# Side-chain substitutions in a minibinder against a bacterial DUF1844 protein

A proline in a loop between two helices is the most distinctive residue of this site on a bacterial DUF1844 domain-containing protein, offering both a nonpolar ring and a backbone carbonyl to a partner.

Target sequence: MATRDTDRPTNDTGERDNTCRQTPPLPDVTFSTFVLSLNTSALCHLGEMDDPVSGKRCVDLVLAKQAIDTLALLQEKTAGNLTEEEAALLEHILFDLRLRFVKAKA

Starting binder sequence: EISSEFERLLEYLRENYGFSDSFLEQLKELFTYYAEFLESRGLSPEEIEAILAEGFLFFAEPFARR

The two are predicted to dock like this:
Amino acid sequence: MATRDTDRPTNDTGERDNTCRQTPPLPDVTFSTFVLSLNTSALCHLGEMDDPVSGKRCVDLVLAKQAIDTLALLQEKTAGNLTEEEAALLEHILFDLRLRFVKAKA
Amino acid sequence: EISSEFERLLEYLRENYGFSDSFLEQLKELFTYYAEFLESRGLSPEEIEAILAEGFLFFAEPFARR
């Protein structure tokens, strides 16, 4: 049995010839993953974590407050609509960030 | 409690997003902190890792834009 040259696959592994950049895997978007993302951003702006790429600690309290206010808005708008776990996580995040915000202003 | 899957996520972030080693160590600390919290709420190790890993990956997504 001979395979025709016109029918042969030019790259039988595919991934070997993948020259365009692949979009990284996107995370599942849930309420919990969303608020954890905002928490991480707020911690960076508070100077509690370094900038992810530069490794420098940069405080931006305007952006930190914006992230905290966004989380507070979410808490208000979702009241009564969250699972117990989602509500507990968000409440804990806000408590922690507000304490760190006060510390950062001192 | 920090799984090999989470360690692979940290390597993925370093290699594909250029995250610094200091930030990645801080991310492990943040993972541990919230993993203990979520465990106290009754979540399973699988649920905890999924939530935290996906949350950190969601945070990282804007940095993938060259």

In the 66-residue starting design, Phe19, Phe23, Phe59 and Phe63 gathered around that proline, target Pro52. Binder helix 2 ran from target Met49 and Asp50 to the helix bearing Leu89 and His92, while binder helix 3 lay against target Pro27, Thr33, Leu36 and Ser37. Each round applied a set of binder substitutions to the best design so far. All structures and outcomes came from computational prediction, and none from an assay.

## Round 1

Asn16→His changed a helix 1 residue with no lasting target contact, and Phe58→Gln replaced a helix 3 ring that lay against target Pro27, Val29, Thr33, Phe34 and Ser37. The pair was predicted to be beneficial and was carried forward. Gln58 kept much of the packing and formed a hydrogen bond with target Thr33, while binder Leu30 gained contact with target Thr40. An amide may suit this partly polar patch better than a phenyl ring, although neither substitution was tested alone.

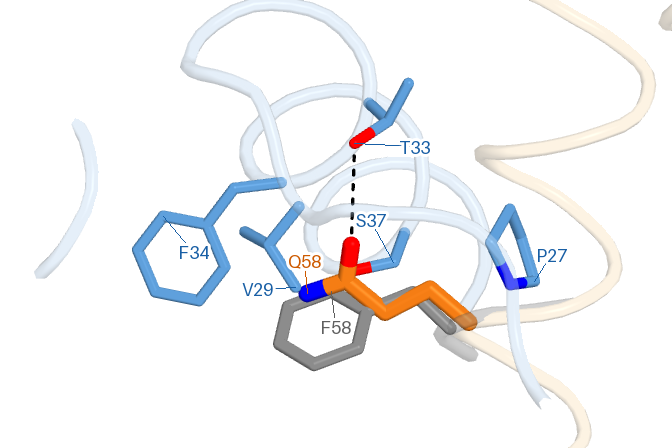
Phe58→Gln beside target Pro27, Val29, Thr33, Phe34 and Ser37, with the old side chain gray, the new one orange and target residues blue. These views use one predicted model apiece and draw its polar contacts as dashes; a bond that most other predictions lack is treated as absent in the text.

## Round 2

Leu27→Val shortened a helix 2 residue that grazed target Thr40 and Met49. Phe59→Leu removed a helix 3 ring seated among target Ser37, Thr40, Ser41, Cys44 and Pro52. Together they were predicted to be strongly deleterious, and the variant could not be placed reliably on the target. Leucine may be too small to bridge the target's helix and loop as Phe59 did, but Val27 could also have disturbed the binder's own packing.

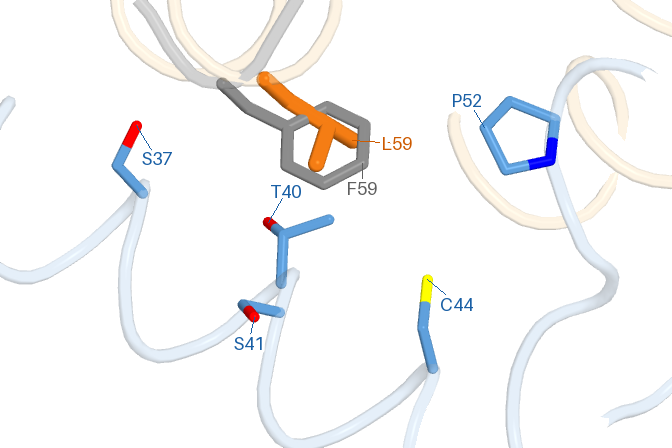
Phe59→Leu with target Ser37, Thr40, Ser41, Cys44 and Pro52.

## Round 3

Leu38→Arg in helix 2 and Phe56→Gly in helix 3 altered residues that only brushed target Leu89 and Thr40, respectively. The predicted effect was strongly deleterious, with no dependable model of the complex. Such light contacts hardly explain the loss. Both residues may support the binder's core, where a new charge or a cavity would be costly.

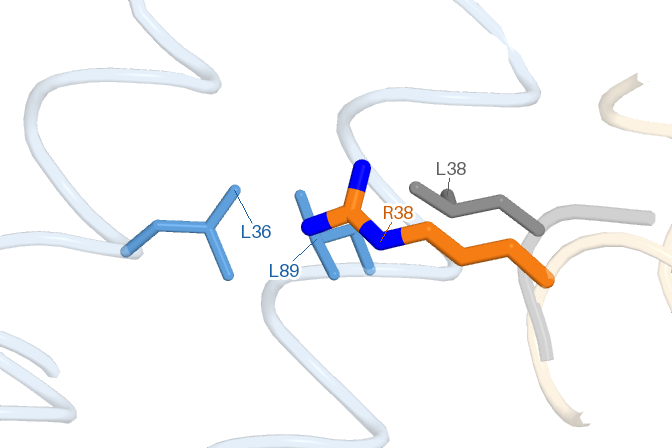
Leu38→Arg near target Leu36 and Leu89, with the variant superimposed on the earlier design's pose.

## Round 4

Helix 3 received Glu54→Asn, Gly55→Ala and Glu61→Tyr. Glu54 had rested on target Pro27 and Thr33, Gly55 had scarcely reached target Thr33, Leu36 and Ser37, and Glu61 had touched target Leu26. This set was predicted to be beneficial and joined the round 1 substitutions in the best design so far.

Asn54 kept the same partners, Ala55 settled against target Thr33 and Leu36, and Tyr61 contacted target Leu26 and Thr23, hydrogen-bonding to the latter. The added methyl probably filled a small gap, and the tyrosine extended the interface, but their contributions could not be separated.

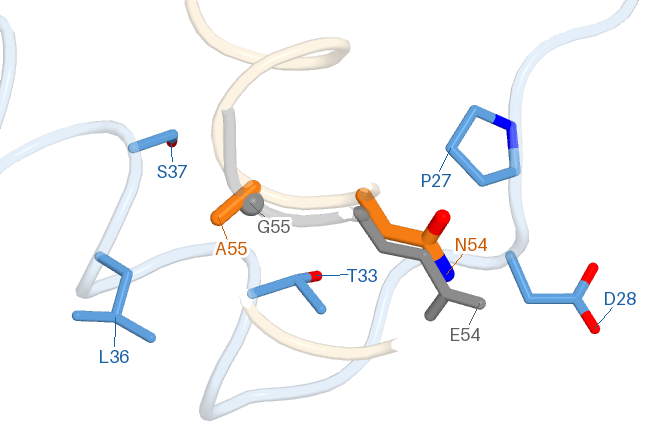
Glu54→Asn and Gly55→Ala with target Pro27, Asp28, Thr33, Leu36 and Ser37.

## Round 5

Tyr12→Lys, Arg41→Lys and Phe56→His changed one position in each helix. Arg41 had leaned on target Ala88, while Tyr12 and Phe56 lightly touched target Pro24 and Thr40, respectively. The combination was predicted to be strongly deleterious. Lys41 and His56 preserved their contacts, but Lys12 had none, and binder Leu52 parted from target Leu36. Replacing two aromatic residues with more polar ones may have loosened the helical bundle.

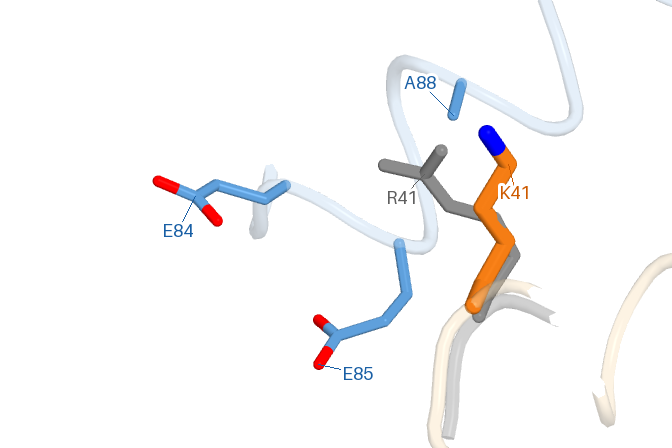
Arg41→Lys with target Glu84, Glu85 and Ala88.

## Round 6

Tyr33→Lys replaced a helix 2 ring that lay against and hydrogen-bonded to target His92, and Phe63→Val shrank a helix 3 neighbor of target Pro52. The pair was predicted to be neutral and was not kept. Val63 still reached the proline. Lys33 formed a salt bridge with target Asp96 but sat near target Arg100, so repulsion and the lost histidine contact may have offset the new attraction.

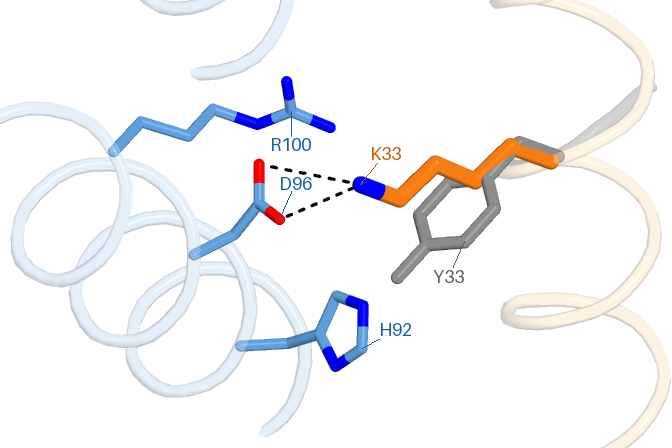
Tyr33→Lys with target His92, Asp96 and Arg100.

## Round 7

In helix 2, Thr32→Tyr changed a residue outside the interface, and Leu38→Phe enlarged one that skimmed target Leu89. The prediction was neutral, leaving the best design so far unchanged. Tyr32 found no partner, Phe38 reached both target Leu36 and Leu89, and binder Leu43 lost contact with target Glu85. Position 38 apparently had room for a larger hydrophobic group, without a net gain.

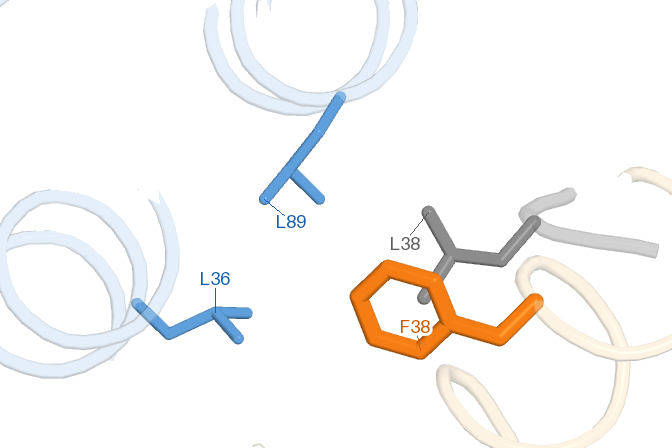
Leu38→Phe with target Leu36 and Leu89.

## Round 8

Arg8→Asp, at a helix 1 position without a persistent target contact, accompanied Tyr33→Lys and Leu38→Phe, whose original residues met target His92 and, faintly, Leu89. These substitutions were predicted to be neutral. Lys33 again paired with target Asp96 close to Arg100, and Phe38 again lay on target Leu36 and Leu89. Both seemed to be workable alternatives that added little in combination.

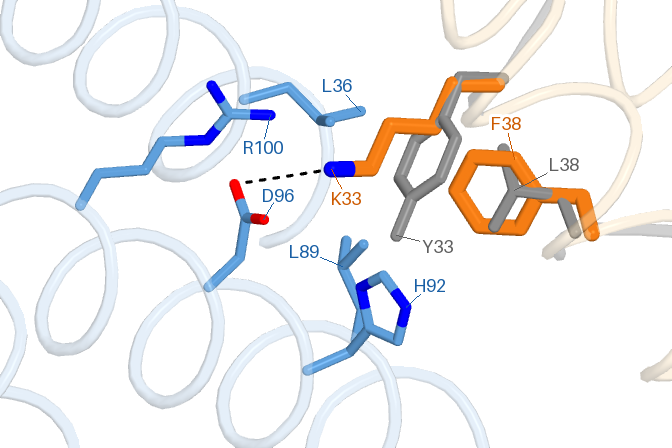
Tyr33→Lys and Leu38→Phe with target Leu36, Leu89, His92, Asp96 and Arg100.

## Round 9

Leu43→Arg changed a binder loop residue resting on target Glu85, and Ile51→Phe changed a helix 3 residue in marginal contact with target Ser32, Thr33 and Leu36. The pair was predicted to be deleterious. Arg43 made a salt bridge with target Glu85, but Phe51 touched only target Ser32, and binder Arg41 left target Ala88. The ring may have fitted poorly, and an exposed ion pair often contributes little.

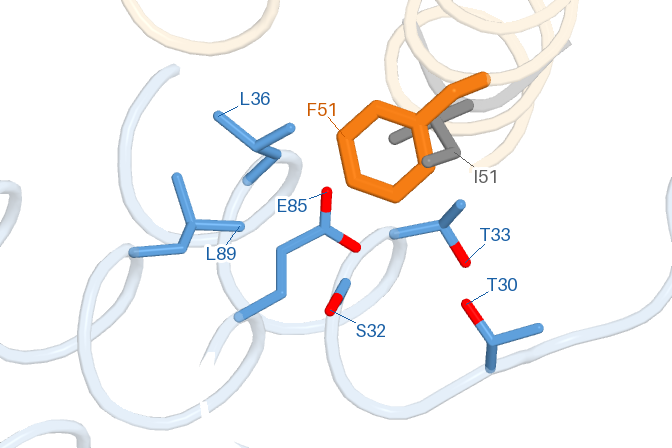
Ile51→Phe with nearby target residues, including Ser32, Thr33 and Leu36.

## Round 10

Ser20→Lys and Leu43→Lys altered two binder loops. Ser20 had shared a backbone hydrogen bond with target Pro52, and Leu43 had contacted target Glu85. A neutral effect was predicted. Both interactions survived, and Lys20 also lay along target Val53, Ser54 and Gly55. The backbone bond presumably did not need serine, and the flexible lysine's extra contacts brought no evident advantage.

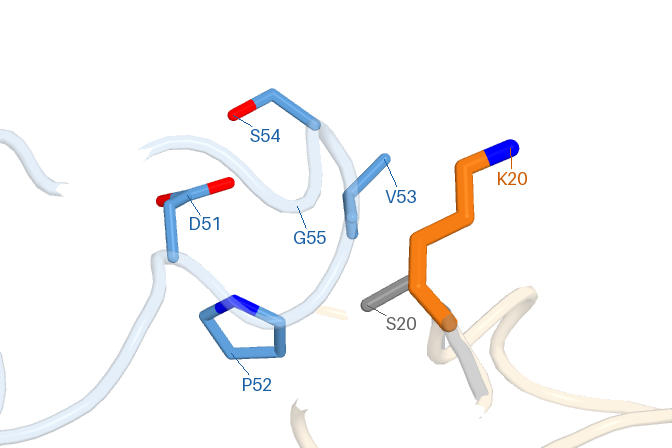
Ser20→Lys with the target loop from Asp51 to Gly55.

## Round 11

Gln26→Lys was combined with Phe56→Leu. In helix 2, Gln26 had packed against target Met49 and Asp50 and hydrogen-bonded to the aspartate's backbone and side chain, whereas Phe56 only grazed target Thr40. The change was predicted to be strongly deleterious.

Despite its complementary charge, Lys26 lost target Asp50 and retained only Met49. Binder Leu30 and Leu52 also lost packing, although Phe59 gained a backbone hydrogen bond to target Ser37. The amide's geometry may matter more here than charge, but removal of the Phe56 ring could equally be responsible.

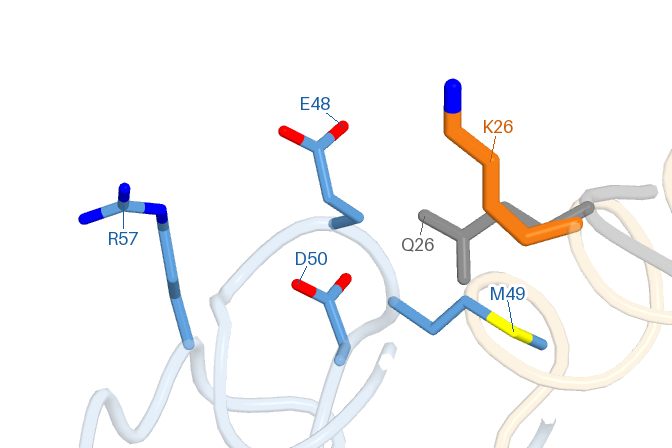
Gln26→Lys with target Glu48, Met49, Asp50 and Arg57.

## Round 12

Tyr33→Arg, Ala55→Met and Phe63→Ser replaced the partners of target His92, of target Thr33 and Leu36, and of target Pro52, respectively. The prediction was strongly deleterious. Arg33 approached target Arg100 without a compensating salt bridge, Met55 kept only target Leu36, and Ser63 had no stable contact. Binder Leu57, Gln58 and Phe59 each lost an interaction, despite gains at Tyr12 and Asn54. This suggested that methionine displaced helix 3, though all three substitutions may have contributed.

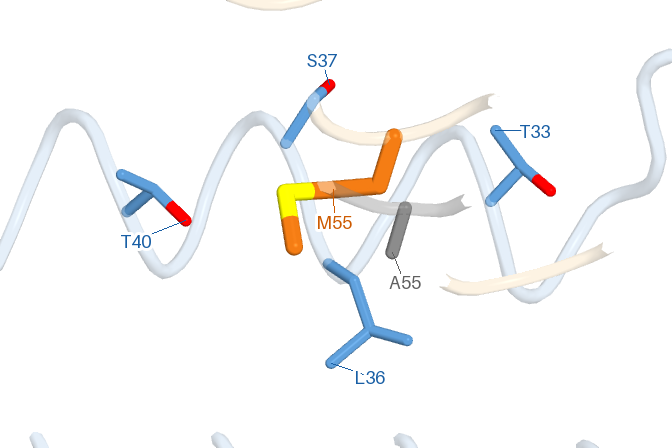
Ala55→Met with target Thr33, Leu36, Ser37 and Thr40.

## Round 13

Phe23→Asn and Tyr34→His changed two aromatic residues of helix 2. Phe23 had covered target Cys44, Met49 and Pro52, and Tyr34 had sat among target Leu36, Leu89, His92 and Ile93. The two were predicted to be strongly deleterious together.

Asn23 still touched target Pro52 and hydrogen-bonded to the Asp50 backbone, while His34 kept target Leu36 and bonded to Asn39. However, binder Ser20 lost its bond to target Pro52, and binder Leu30 left target Met49. The new polar contacts probably could not replace the hydrophobic packing around this target loop.

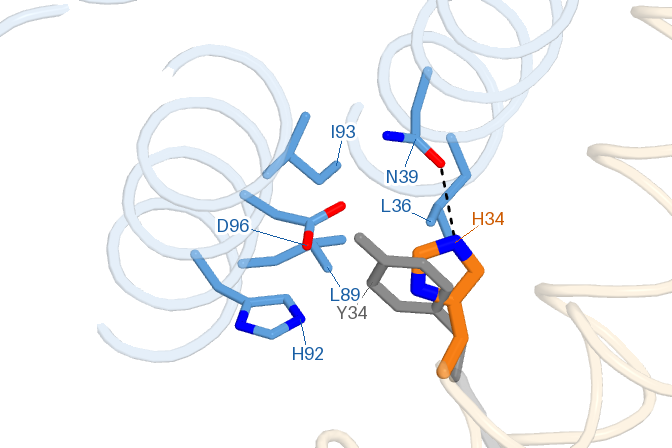
Tyr34→His with target Leu36, Asn39, Leu89, His92, Ile93 and Asp96.

## Round 14

Gln26→Ser shortened the residue bonded to target Asp50, Leu43→Glu put an acid beside target Glu85, and Leu52→Ile reshaped a helix 3 contact with target Leu36. This set was predicted to be deleterious. Ser26 reached only target Met49, Glu43 hardly met target Glu85, and Ile52 left the interface. Binder Tyr34 traded target Leu89 and His92 for hydrogen bonds to target Leu36, Asn39 and Thr40. Lost bonding at position 26, charge repulsion and poorer packing were all plausible causes.

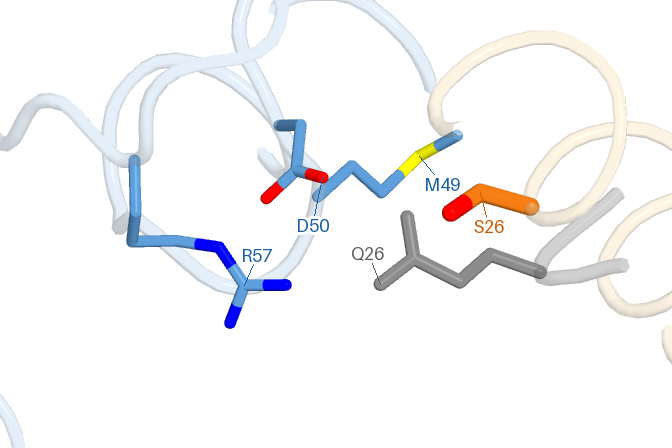
Gln26→Ser with target Met49, Asp50 and Arg57.

## Round 15

Tyr34→Glu removed the ring lying among target Leu36, Leu89, His92 and Ile93, and Leu43→Lys replaced the loop contact with target Glu85. The pair was predicted to be neutral. Glu34 touched target Leu36 and hydrogen-bonded to Asn39. Lys43 had no regular partner, but binder Arg41 formed a salt bridge with target Glu85, and binder Tyr33 moved its hydrogen bond to target Asp96. These polar contacts may have compensated for the ring. Because Glu34 made the same contacts as His34, Phe23→Asn became the likelier cause of the loss in round 13.

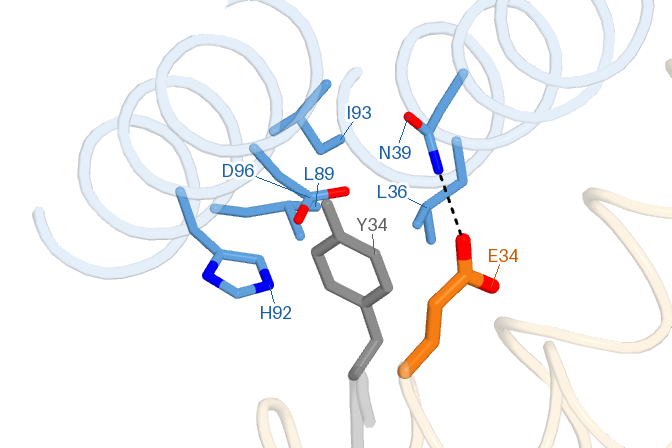
Tyr34→Glu with target Leu36, Asn39, Leu89, His92, Ile93 and Asp96.

## Round 16

Ser22→His changed a helix 2 residue hydrogen-bonded to target Asp50, and Arg65→Tyr changed a tail residue that did not engage the target. Their predicted effect was neutral. His22 preserved the bond and Tyr65 stayed uninvolved, so the interface probably changed little.

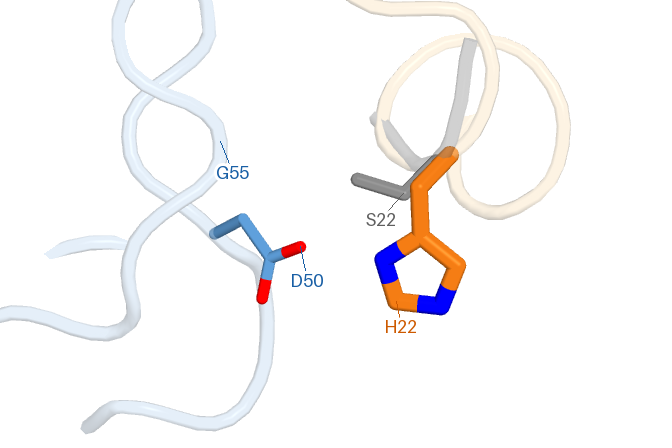
Ser22→His with target Asp50 and Gly55.

## Round 17

Phe6→Leu in helix 1 and Ser40→Glu in helix 2, both outside the interface, accompanied Ser20→Lys at the backbone link to target Pro52. The three were predicted to be neutral. Leu6 and Glu40 found no partners, and Lys20 repeated its round 10 contacts. Binder Leu57 lost target Pro27, and Gln58 lost its bond to target Thr33, suggesting that these interactions were either dispensable or offset.

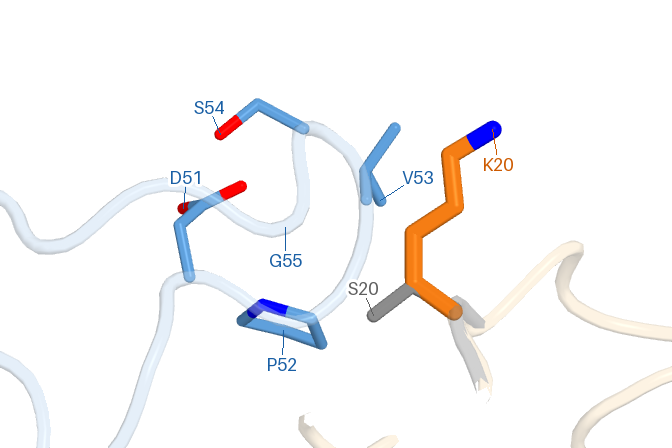
Ser20→Lys beside target Asp51, Pro52, Val53, Ser54 and Gly55.

## Round 18

Helix 2 received Phe23→Trp, Leu30→Gln and Tyr33→Asp. Phe23 had contacted target Cys44, Met49 and Pro52, Leu30 had met target Thr40, Leu43 and Met49, and Tyr33 had engaged target His92. The combination was predicted to be strongly deleterious and yielded no trustworthy binding arrangement. Tryptophan may have been too bulky, glutamine too polar, or aspartate repelled by target Asp96.

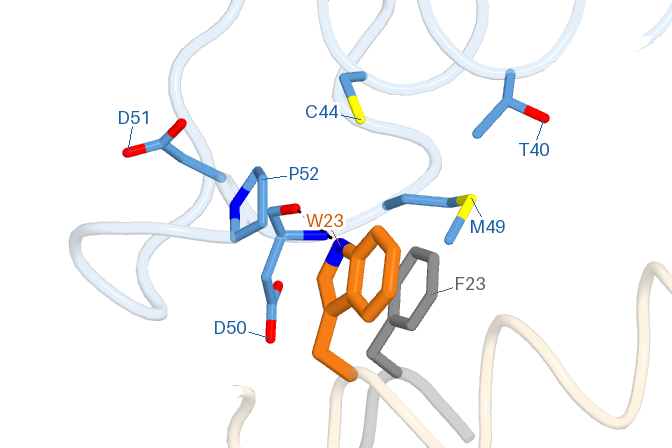
Phe23→Trp with nearby target residues, including Cys44, Met49 and Pro52.

## The final design and what the predictions favored

The best design overall came from round 4 and carried Asn16→His, Glu54→Asn, Gly55→Ala, Phe58→Gln and Glu61→Tyr. It was predicted to improve on the starting design, and its interface was modelled with confidence.

Final binder sequence: EISSEFERLLEYLREHYGFSDSFLEQLKELFTYYAEFLESRGLSPEEIEAILANAFLQFAYPFARR

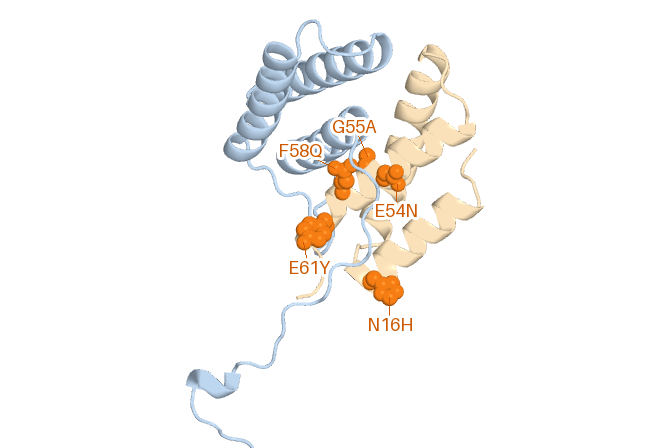
The final complex, with the target pale blue, the binder pale orange and side chains that differ from the start shown as orange spheres.

The predictions favored a hydrophobic center, with binder Phe23, Leu30 and Phe59 covering the patch formed by target Thr40, Cys44, Met49 and Pro52. Beside it, the backbone of binder residue 20 bonded to target Pro52, while Gln26 and a serine or histidine at position 22 bonded to target Asp50. Along helix 3, the favored combination had amides at 54 and 58, a small alanine at 55 and a tyrosine at 61 reaching target Thr23. The side facing target Leu89 and His92 was more permissive, accepting Lys33, Glu34 or Phe38 in the binder without a gain.

The predictions disfavored variants that replaced the central hydrophobic residues or Gln26, enlarged Ile51 or Ala55, or put arginine at 38. Every variant lacking Phe56 also fared much worse, perhaps because that ring supports the binder's fold. Since substitutions always came in groups, these assignments remained inferences. Overall, the models favored keeping the hydrophobic center and its flanking hydrogen bonds intact over adding peripheral salt bridges, which never accompanied an improvement.